# Tuning an antibody against a DUF2922 domain-containing protein

The starting design was an antibody Fv modelled against a DUF2922 domain-containing protein from Bacillaceae. Every structure and binding effect described here was computed, not measured.

Target sequence: MKTLELQFLTQDNKTVRVAVDEPAEPIDTVKVKNAMAQMLGSGVLVSSSGAALSSVKGARLIEQNITEYTLA

Starting design: VH: QITLKESGPTLVKPTQTLTLTCTFSGFSRSSSLTWDSWIRQPPGKALEWLALILPGNMKANNPSLKSRLTVTKDTSKNQVVLTMTNMDPVDTATYYCARTDLLTSSEYWGQGTLVTVSS VL: DIQMTQSPSSLSTSVGDRVTITCRASQGIKKWLAWYQQKPGKAPKLLIYEASKLQSGVASRFSGSGSGTDFTFTISSLQPEDVATYFCQQYYGGSHTFGQGTKLEIK

Modelled complex:
């Protein structure tokens, strides 16, 4: 399972993460950059705690591999 | 087939709280970065943006209505919910939900639901 | 909020004519502008995004141009099915505001 994580900084310098599960691949970094710029440019987007976005921190693709063991 | 459907009451009385639900169907299991929006249109008048929400519960509300609006998203139910308090006859409008994929620029609208506010 | 001023408010012209509608933003919005068509009783339909990009499935007679504060929407040759109200929308900053609309009719 892969997750595309967009990272922003708030005006009080805390990290806000927006996660997109199972993103369409390949990741188009130009489109991601443009989307993050649009989100930042809105000026009114706030996290669930109410903090406004101030800058782009980065983006990353996270892949998690899980091996399940059945212990009967 | 991709669809959006608004559901909720079509008639409310002044001062009541309106709750509308947008249900999304037919979207791929691959998630995209989407802005889910509520827009209204009073009969014969211009469109008015109400609110948007995206993954991570990040939101924006129309400043002129800010204290009256709450938007939430339940990804497990494929739903976005708008709550609007203290309804007034001037709030009579067709309410639409819409989804914009910021990465592909695809955009989808529901058919709209007319909400009438009268005593 | 960024206000969008649309001109003209209504327009009556003939089939085959070139139609031009303008929107002016109260401050710079870069390319983050869309044009919508709305027919009576229907949801708006996105025609143009990023000021000049044609949405998939939209006829090539529709076009858009501009950046910053001044934007233009054009129908190169008006067809009968183009009778509608047209709206611009900015989706850059403050909020996602719409212009007041332009009602397009055929003489």
């Amino acid at each position: 399972m892969k997750t595309l994580e967009l990272q922003f900084l708030t005006q009080d310098n805390k990290t806000v993460r927006v996660a997109v599960d199972e993103p369409a691949e390949p990741i188009d970094t130009v489109k991601v950059k443009n989307a993050m710029a649009q989100m930042l440019g809105s000026g009114v987007l706030v996290s669930s705690s109410g903090a406004a976005l101030s800058s782009v921190k980065g983006a990353r693709l996270i892949e998690q591999n899980i091996t399940e063991y059945t212990l009967a | 087939q991709i669809t959006l459907k608004e559901s909720g009451p079509t008639l409310v009385k002044p001062t009541q709280t309106l709750t509308l639900t947008c249900t999304f169907s037919g979207f791929s299991r691959s998630s995209s970065l989407t802005w889910d929006s509520w827009i209204r249109q009073p009969p014969g008048k211009a469109l008015e943006w109400l609110a948007l929400i995206l993954p991570g519960n990040m939101k924006a509300n129309n400043p002129s209505l800010k204290s009256r609006l709450t938007v939430t998203k339940d990804t497990s139910k494929n739903q976005v919910v708008l709550t609007m308090t203290n309804m007034d006859p001037v709030d009579t409008a067709t309410y639409y939900c819409a989804r914009t994929d910021l990465l592909t620029s695809s955009e989808y609208w529901g058919q709209g639901t007319l909400v009438t506010v009268s005593s | 909020d960024i206000q969008m001023t649309q001109s003209p408010s209504s327009l009556s012209t003939s089939v085959g004519d070139r139609v031009t509608i303008t929107c002016r933003a109260s401050q710079g919005i870069k390319k983050w502008l869309a044009w919508y068509q709305q027919k009576p009783g229907k949801a708006p339909k996105l025609l143009i995004y990023e000021a000049s990009k044609l949405q998939s499935g939209v006829a090539s007679r529709f076009s858009g141009s501009g950046s910053g504060t001044d934007f233009t929407f054009t129908i190169s040759s008006l067809q009968p099915e183009d009778v509608a109200t047209y709206f611009c929308q900015q989706y850059y900053g403050g909020s996602h505001t719409f212009g007041q609309g332009t009602k397009l009719e055929i003489k």

Numbering is sequential along each chain. H: and L: mark the antibody's heavy and light chains, and unprefixed residues belong to the target.

The heavy chain covered a largely hydrophobic surface. H:L33 lay against L6, V20 and M39, while H:W35, H:L54 and H:L102 also met M39 on the target's helix. H:M58 reached V18 and L53, and H:L103 reached V32. In the light chain, L:Y91 rested on Q38. Backbone hydrogen bonds joined H:S31 to D21, and both L:Y92 and L:G94 to S42.

Each round changed the parent sequence, meaning the best design up to that point.

## Round 1: I to V at position L:29

Changing I to V at position L:29 left predicted affinity about the same. Neither side chain made lasting target contact from this CDR-L1 site, so the lost methyl group probably mattered little. The parent sequence stayed.

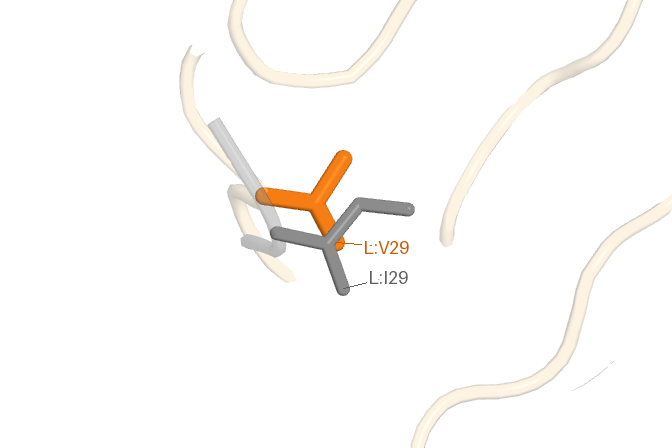
I to V at position L:29, old side chain gray and new orange, with no target residue (blue in other close-ups) near enough to draw. In every panel, a dashed line is a polar contact in that particular model; the discussion ignores those that don't recur across predictions.

## Round 2: L to K at position H:33

With L to K at position H:33, predicted engagement of the target waned sharply. The CDR-H1 leucine had nestled among L6, V20 and M39, whereas the lysine variant could not be placed reliably. Burying a charge in that nonpolar patch was probably costly. The change was dropped.

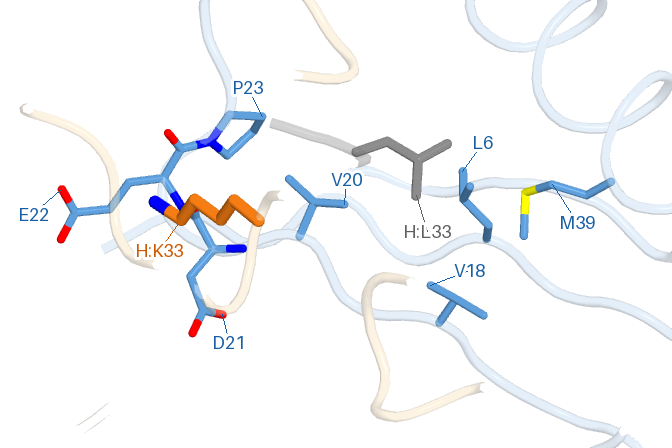
L to K at position H:33, overlaid on the earlier pose beside L6, V20 and M39.

## Round 3: L to R at position H:33, K to V at position H:59

With L to R at H:33 and K to V at H:59, modelled binding was far weaker than in the parent sequence. H:K59 had only grazed V44, L45 and V46, and the variant had no dependable pose. A charge in the leucine's hydrophobic site was again the suspect, though the changes were not separated. Both were dropped.

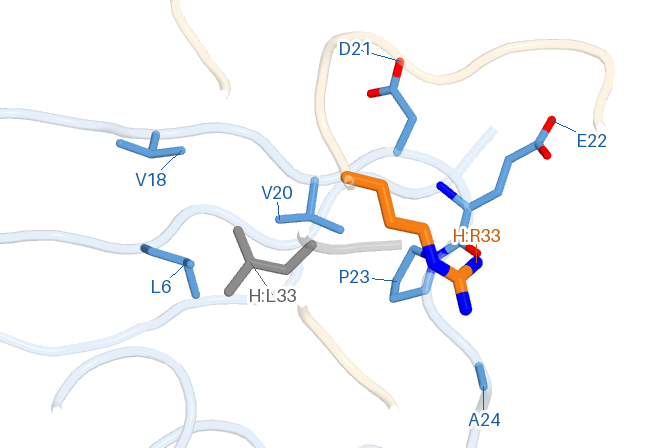
L to R at position H:33, with L6, V18 and V20.

## Round 4: G to E at position L:93

On a quick pass, G to E at position L:93 seemed neutral for predicted binding. The CDR-L3 glycine had brushed G41 and S42, and glutamate extended that faint contact to G43 and V44. H:W35 gained contact with S42 while L:G94 lost its backbone bond there, perhaps an even trade. Glycine stayed.

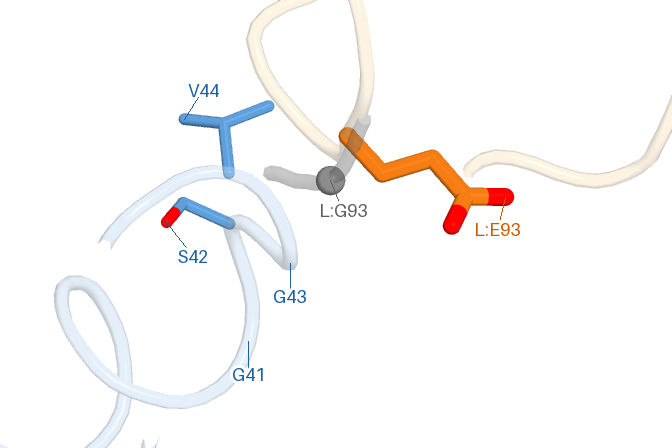
G to E at position L:93, with G41, S42, G43 and V44.

## Round 5: S to R at position H:30

Computed affinity after S to R at position H:30 turned out essentially unchanged. Serine had skimmed D21, E22 and A24, and arginine skimmed E22 through E25. Despite the acidic neighbours, no salt bridge formed. The change was not kept.

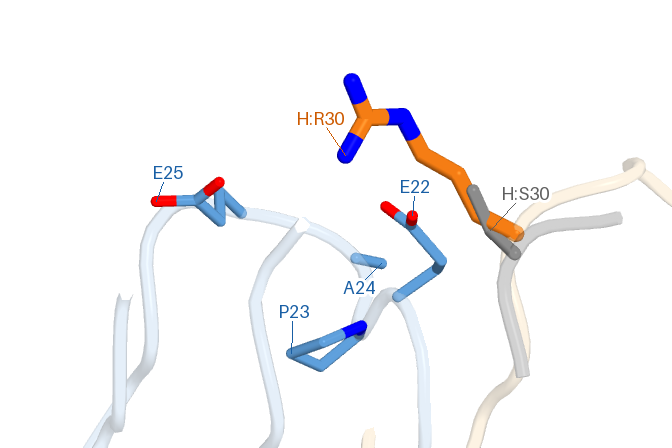
S to R at position H:30, with E22, P23, A24 and E25.

## Round 6: S to K at position H:31, L to V at position H:54

The predicted effect of S to K at H:31 with L to V at H:54 was roughly null. Lysine preserved serine's contact and backbone bond with D21, a bond that needs no side-chain atoms. The shorter valine loosened contact with M39 and just reached L45. Neither was kept.

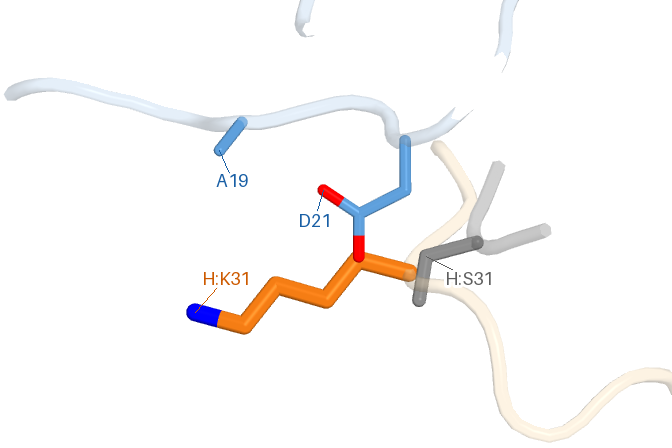
S to K at position H:31 near A19 and D21, with the old binder overlaid on the new pose.

## Round 7: L to H at position H:102, G to L at position L:94

Changing L to H at H:102 and G to L at L:94 lowered predicted affinity. In CDR-H3, histidine kept A35 but exchanged M39 for contact and a hydrogen bond with Q38. L:L94 met V44 but lost glycine's backbone bond to S42. The pose shifted and other contacts rearranged, so neither change could be blamed alone. Both were dropped.

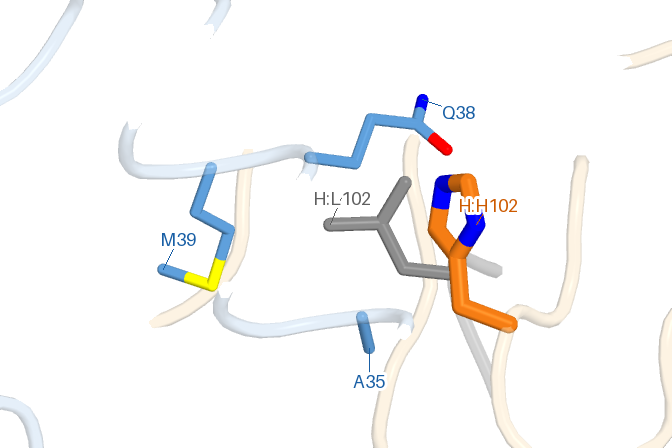
L to H at position H:102, with A35, Q38 and M39.

## Round 8: S to N at position H:105, Y to R at position L:91

With S to N at H:105 and Y to R at L:91, predicted engagement intensified greatly. Serine had made no stable contact, whereas the longer asparagine hydrogen-bonded to Q38. Tyrosine had leaned on Q38, while arginine only grazed G41 and S42.

H:W35 gained contact with S42, H:L54 with V44 and H:P55 with M39, although L:Y92 lost its backbone bond to S42. Both the pairing of amides and the repacking may have helped. This double variant became the parent sequence.

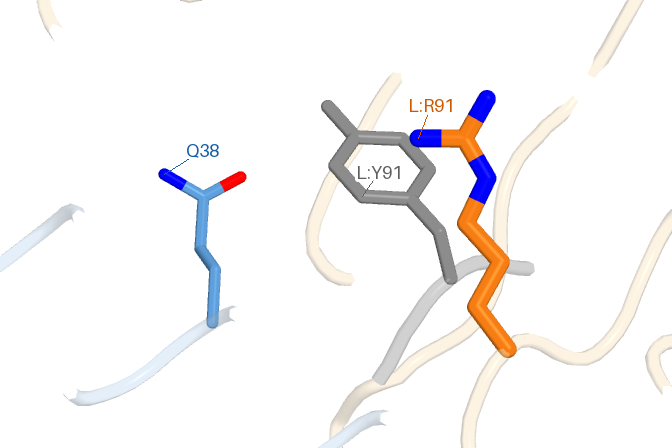
Y to R at position L:91, with Q38.

## Round 9: P to M at position H:55

With P to M at position H:55, modelled binding was about as strong as in the parent sequence. The CDR-H2 proline had rested on M39, while methionine skimmed V18, A19 and V20. New contacts of H:L33 with M39 and H:M58 with V18 may have offset the loss of the H:N105 bond to Q38 and of L:H96 packing against S42. Proline stayed.

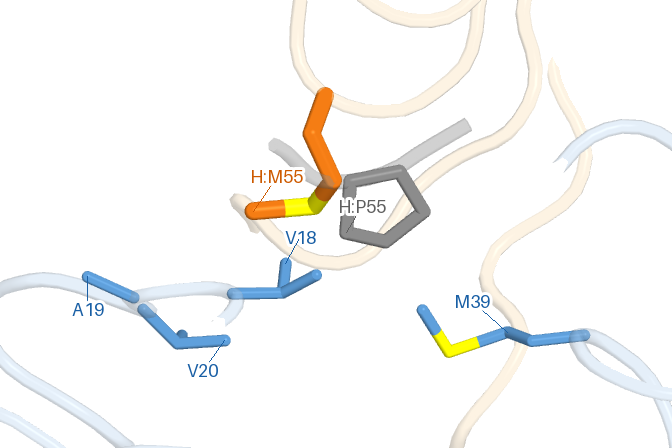
P to M at position H:55, with V18, A19, V20 and M39.

## Round 10: S to R at position H:106, I to V at position L:29

At a glance, S to R at H:106 with I to V at L:29 seemed to hurt predicted binding. Neither position held the target before or after, so contacts did not explain this. The valine's neutrality in round 1 cast suspicion on the arginine, though the parent sequence then differed. Both were dropped.

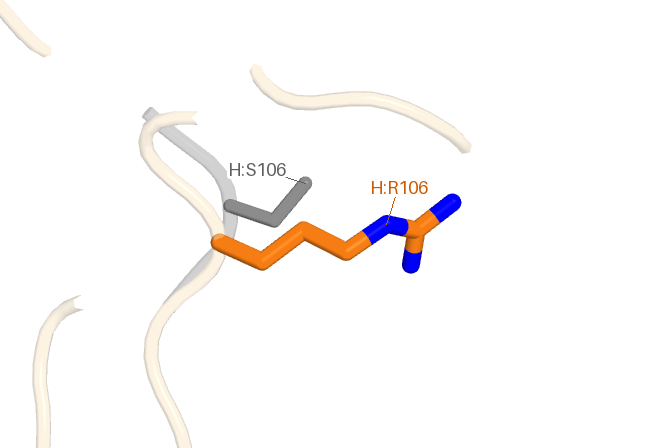
S to R at position H:106, with no target residue near enough to draw.

## Round 11: R to L at position L:91, H to Y at position L:96

Computed affinity after R to L at L:91 and H to Y at L:96 turned out far lower. Leucine grazed G41 and S42 as arginine had. Tyrosine kept histidine's hydrogen bond to the S42 backbone but not its packing there. H:L54, H:P55 and H:L102 lost contact with V44, M39 and Q38 respectively, suggesting that CDR-L3 influenced how the heavy chain sat. Neither was kept.

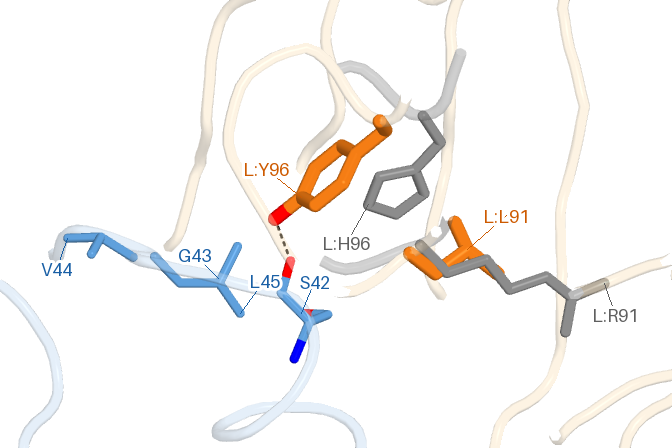
H to Y at position L:96 and R to L at position L:91, with S42 through L45.

## Round 12: S to T at position H:32, L to I at position H:33

The predicted effect of S to T at H:32 with L to I at H:33 was favorable. Threonine gave up serine's bond to the D21 backbone and brushed V20. Leucine by now only grazed L6 and V20, whereas isoleucine settled against L6 and A35. H:S31 gained hydrogen bonds to the backbones of D21, E22 and A24. The two beta-branched residues may have shaped CDR-H1 to follow that stretch. Both entered the parent sequence.

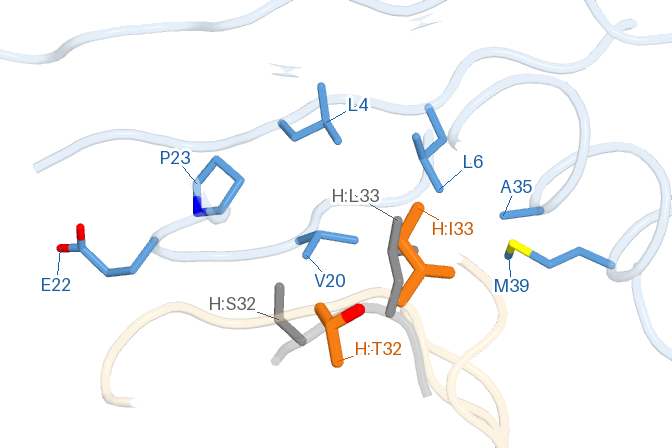
L to I at position H:33 and S to T at position H:32, with L6, V20 and A35.

## Round 13: S to Y at position H:30, N to D at position H:105

Changing S to Y at H:30 and N to D at H:105 reduced predicted affinity. Tyrosine added P23 to serine's contact with A24. Aspartate formed a salt bridge with K31 in place of asparagine's bond to Q38, and the H:L102 backbone also lost its Q38 bond. The new contacts may not have repaid those losses. Both were dropped.

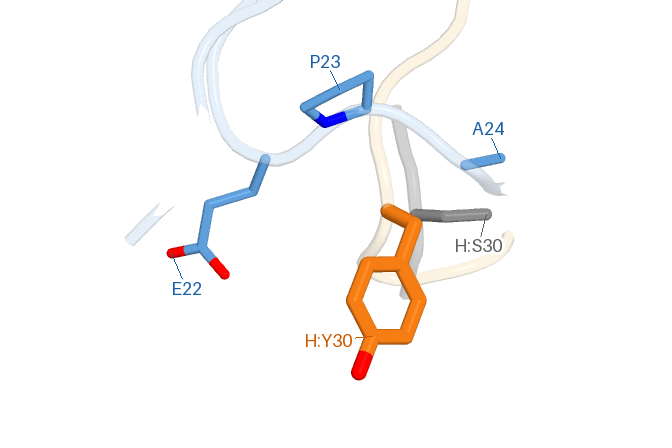
S to Y at position H:30, with E22, P23 and A24.

## Round 14: R to Y at position L:91, H to Y at position L:96

With R to Y at L:91 and H to Y at L:96, predicted engagement waned. L:Y91 skimmed Q38 and G41 instead of G41 and S42, and L:Y96 retained both of histidine's interactions with S42. The cost again appeared indirect, as H:L54 lost L45 and H:L102 lost its backbone bond to Q38. The parent sequence stayed.

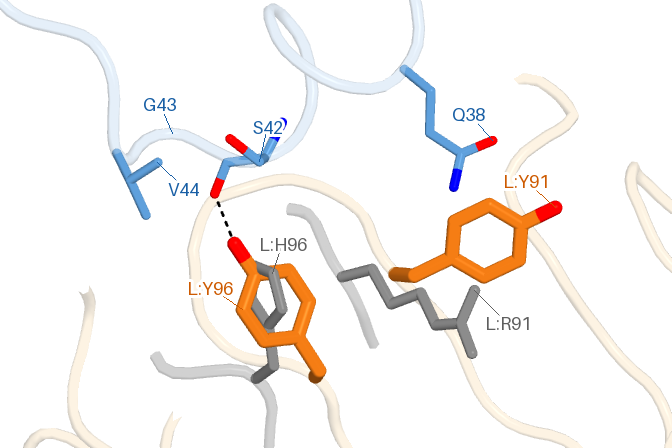
H to Y at position L:96 and R to Y at position L:91, with Q38, S42 and V44.

## Round 15: Y to H at position L:92

With Y to H at position L:92, modelled binding was stronger than in the parent sequence. Tyrosine had only brushed G41 and S42, while histidine hydrogen-bonded to the G41 backbone. The smaller polar ring probably suited the helix end, outweighing the loss of the H:I33 contact with A35 and the H:L102 backbone bond to Q38. The change was carried forward.

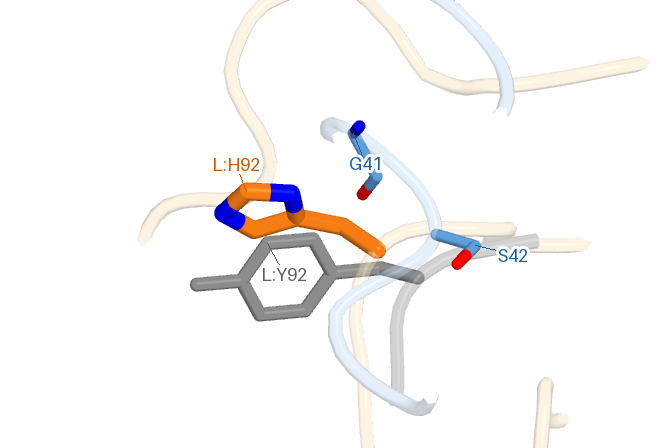
Y to H at position L:92, with G41 and S42.

## Round 16: L to Y at position H:102, R to N at position L:91

On a quick look, L to Y at H:102 with R to N at L:91 seemed to hurt predicted binding badly. Tyrosine kept A35 and Q38 but lost M39, and asparagine grazed G41 and S42 like arginine. H:T32 gained V20 and H:I33 regained A35, but H:S30 lost A24 and H:S31 lost its bonds to D21 and E22. The pair apparently unsettled CDR-H1 and was dropped.

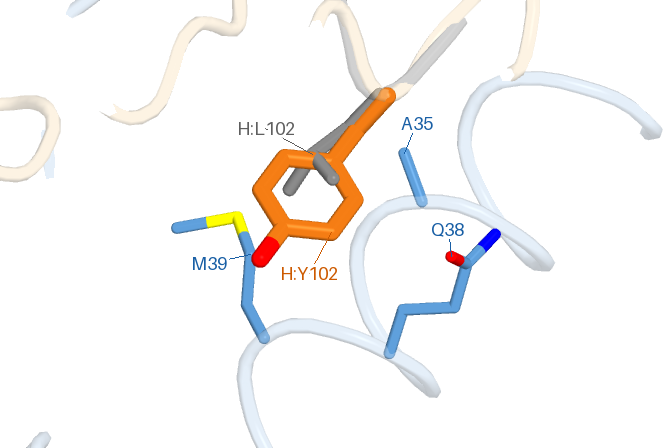
L to Y at position H:102, with A35, Q38 and M39.

## The final design

The best design came from round 15, with a confidently modelled interface and far better predicted binding than the start. It carried H:T32, H:I33, H:N105, L:R91 and L:H92.

Final sequence: VH: QITLKESGPTLVKPTQTLTLTCTFSGFSRSSTITWDSWIRQPPGKALEWLALILPGNMKANNPSLKSRLTVTKDTSKNQVVLTMTNMDPVDTATYYCARTDLLTNSEYWGQGTLVTVSS VL: DIQMTQSPSSLSTSVGDRVTITCRASQGIKKWLAWYQQKPGKAPKLLIYEASKLQSGVASRFSGSGSGTDFTFTISSLQPEDVATYFCQQRHGGSHTFGQGTKLEIK

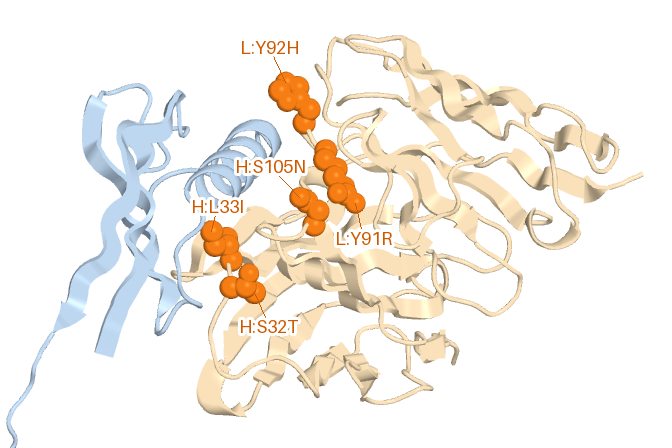
The final complex, target pale blue and binder pale orange, with side chains that differ from the start as orange spheres.

## What this target wanted from a binder

The predictions favored a hydrophobic centre, with isoleucine at H:33 against L6 and leucine at H:102 against A35, Q38 and M39, supported by nonpolar CDR-H2 residues. Around it they favored hydrogen bonds: H:S31 to the backbone at D21, E22 and A24, a neutral amide at H:105 to Q38, and histidines at L:92 and L:96 to the backbones of G41 and S42. Arginine at L:91 looked worth keeping despite its faint contact, since every variant replacing it fared worse, though each carried a second change.

The predictions argued most clearly against positive charge at H:33. On the weaker evidence of paired changes, they also disfavored rings at H:102, aspartate at H:105, arginine at H:106 and tyrosine at L:96.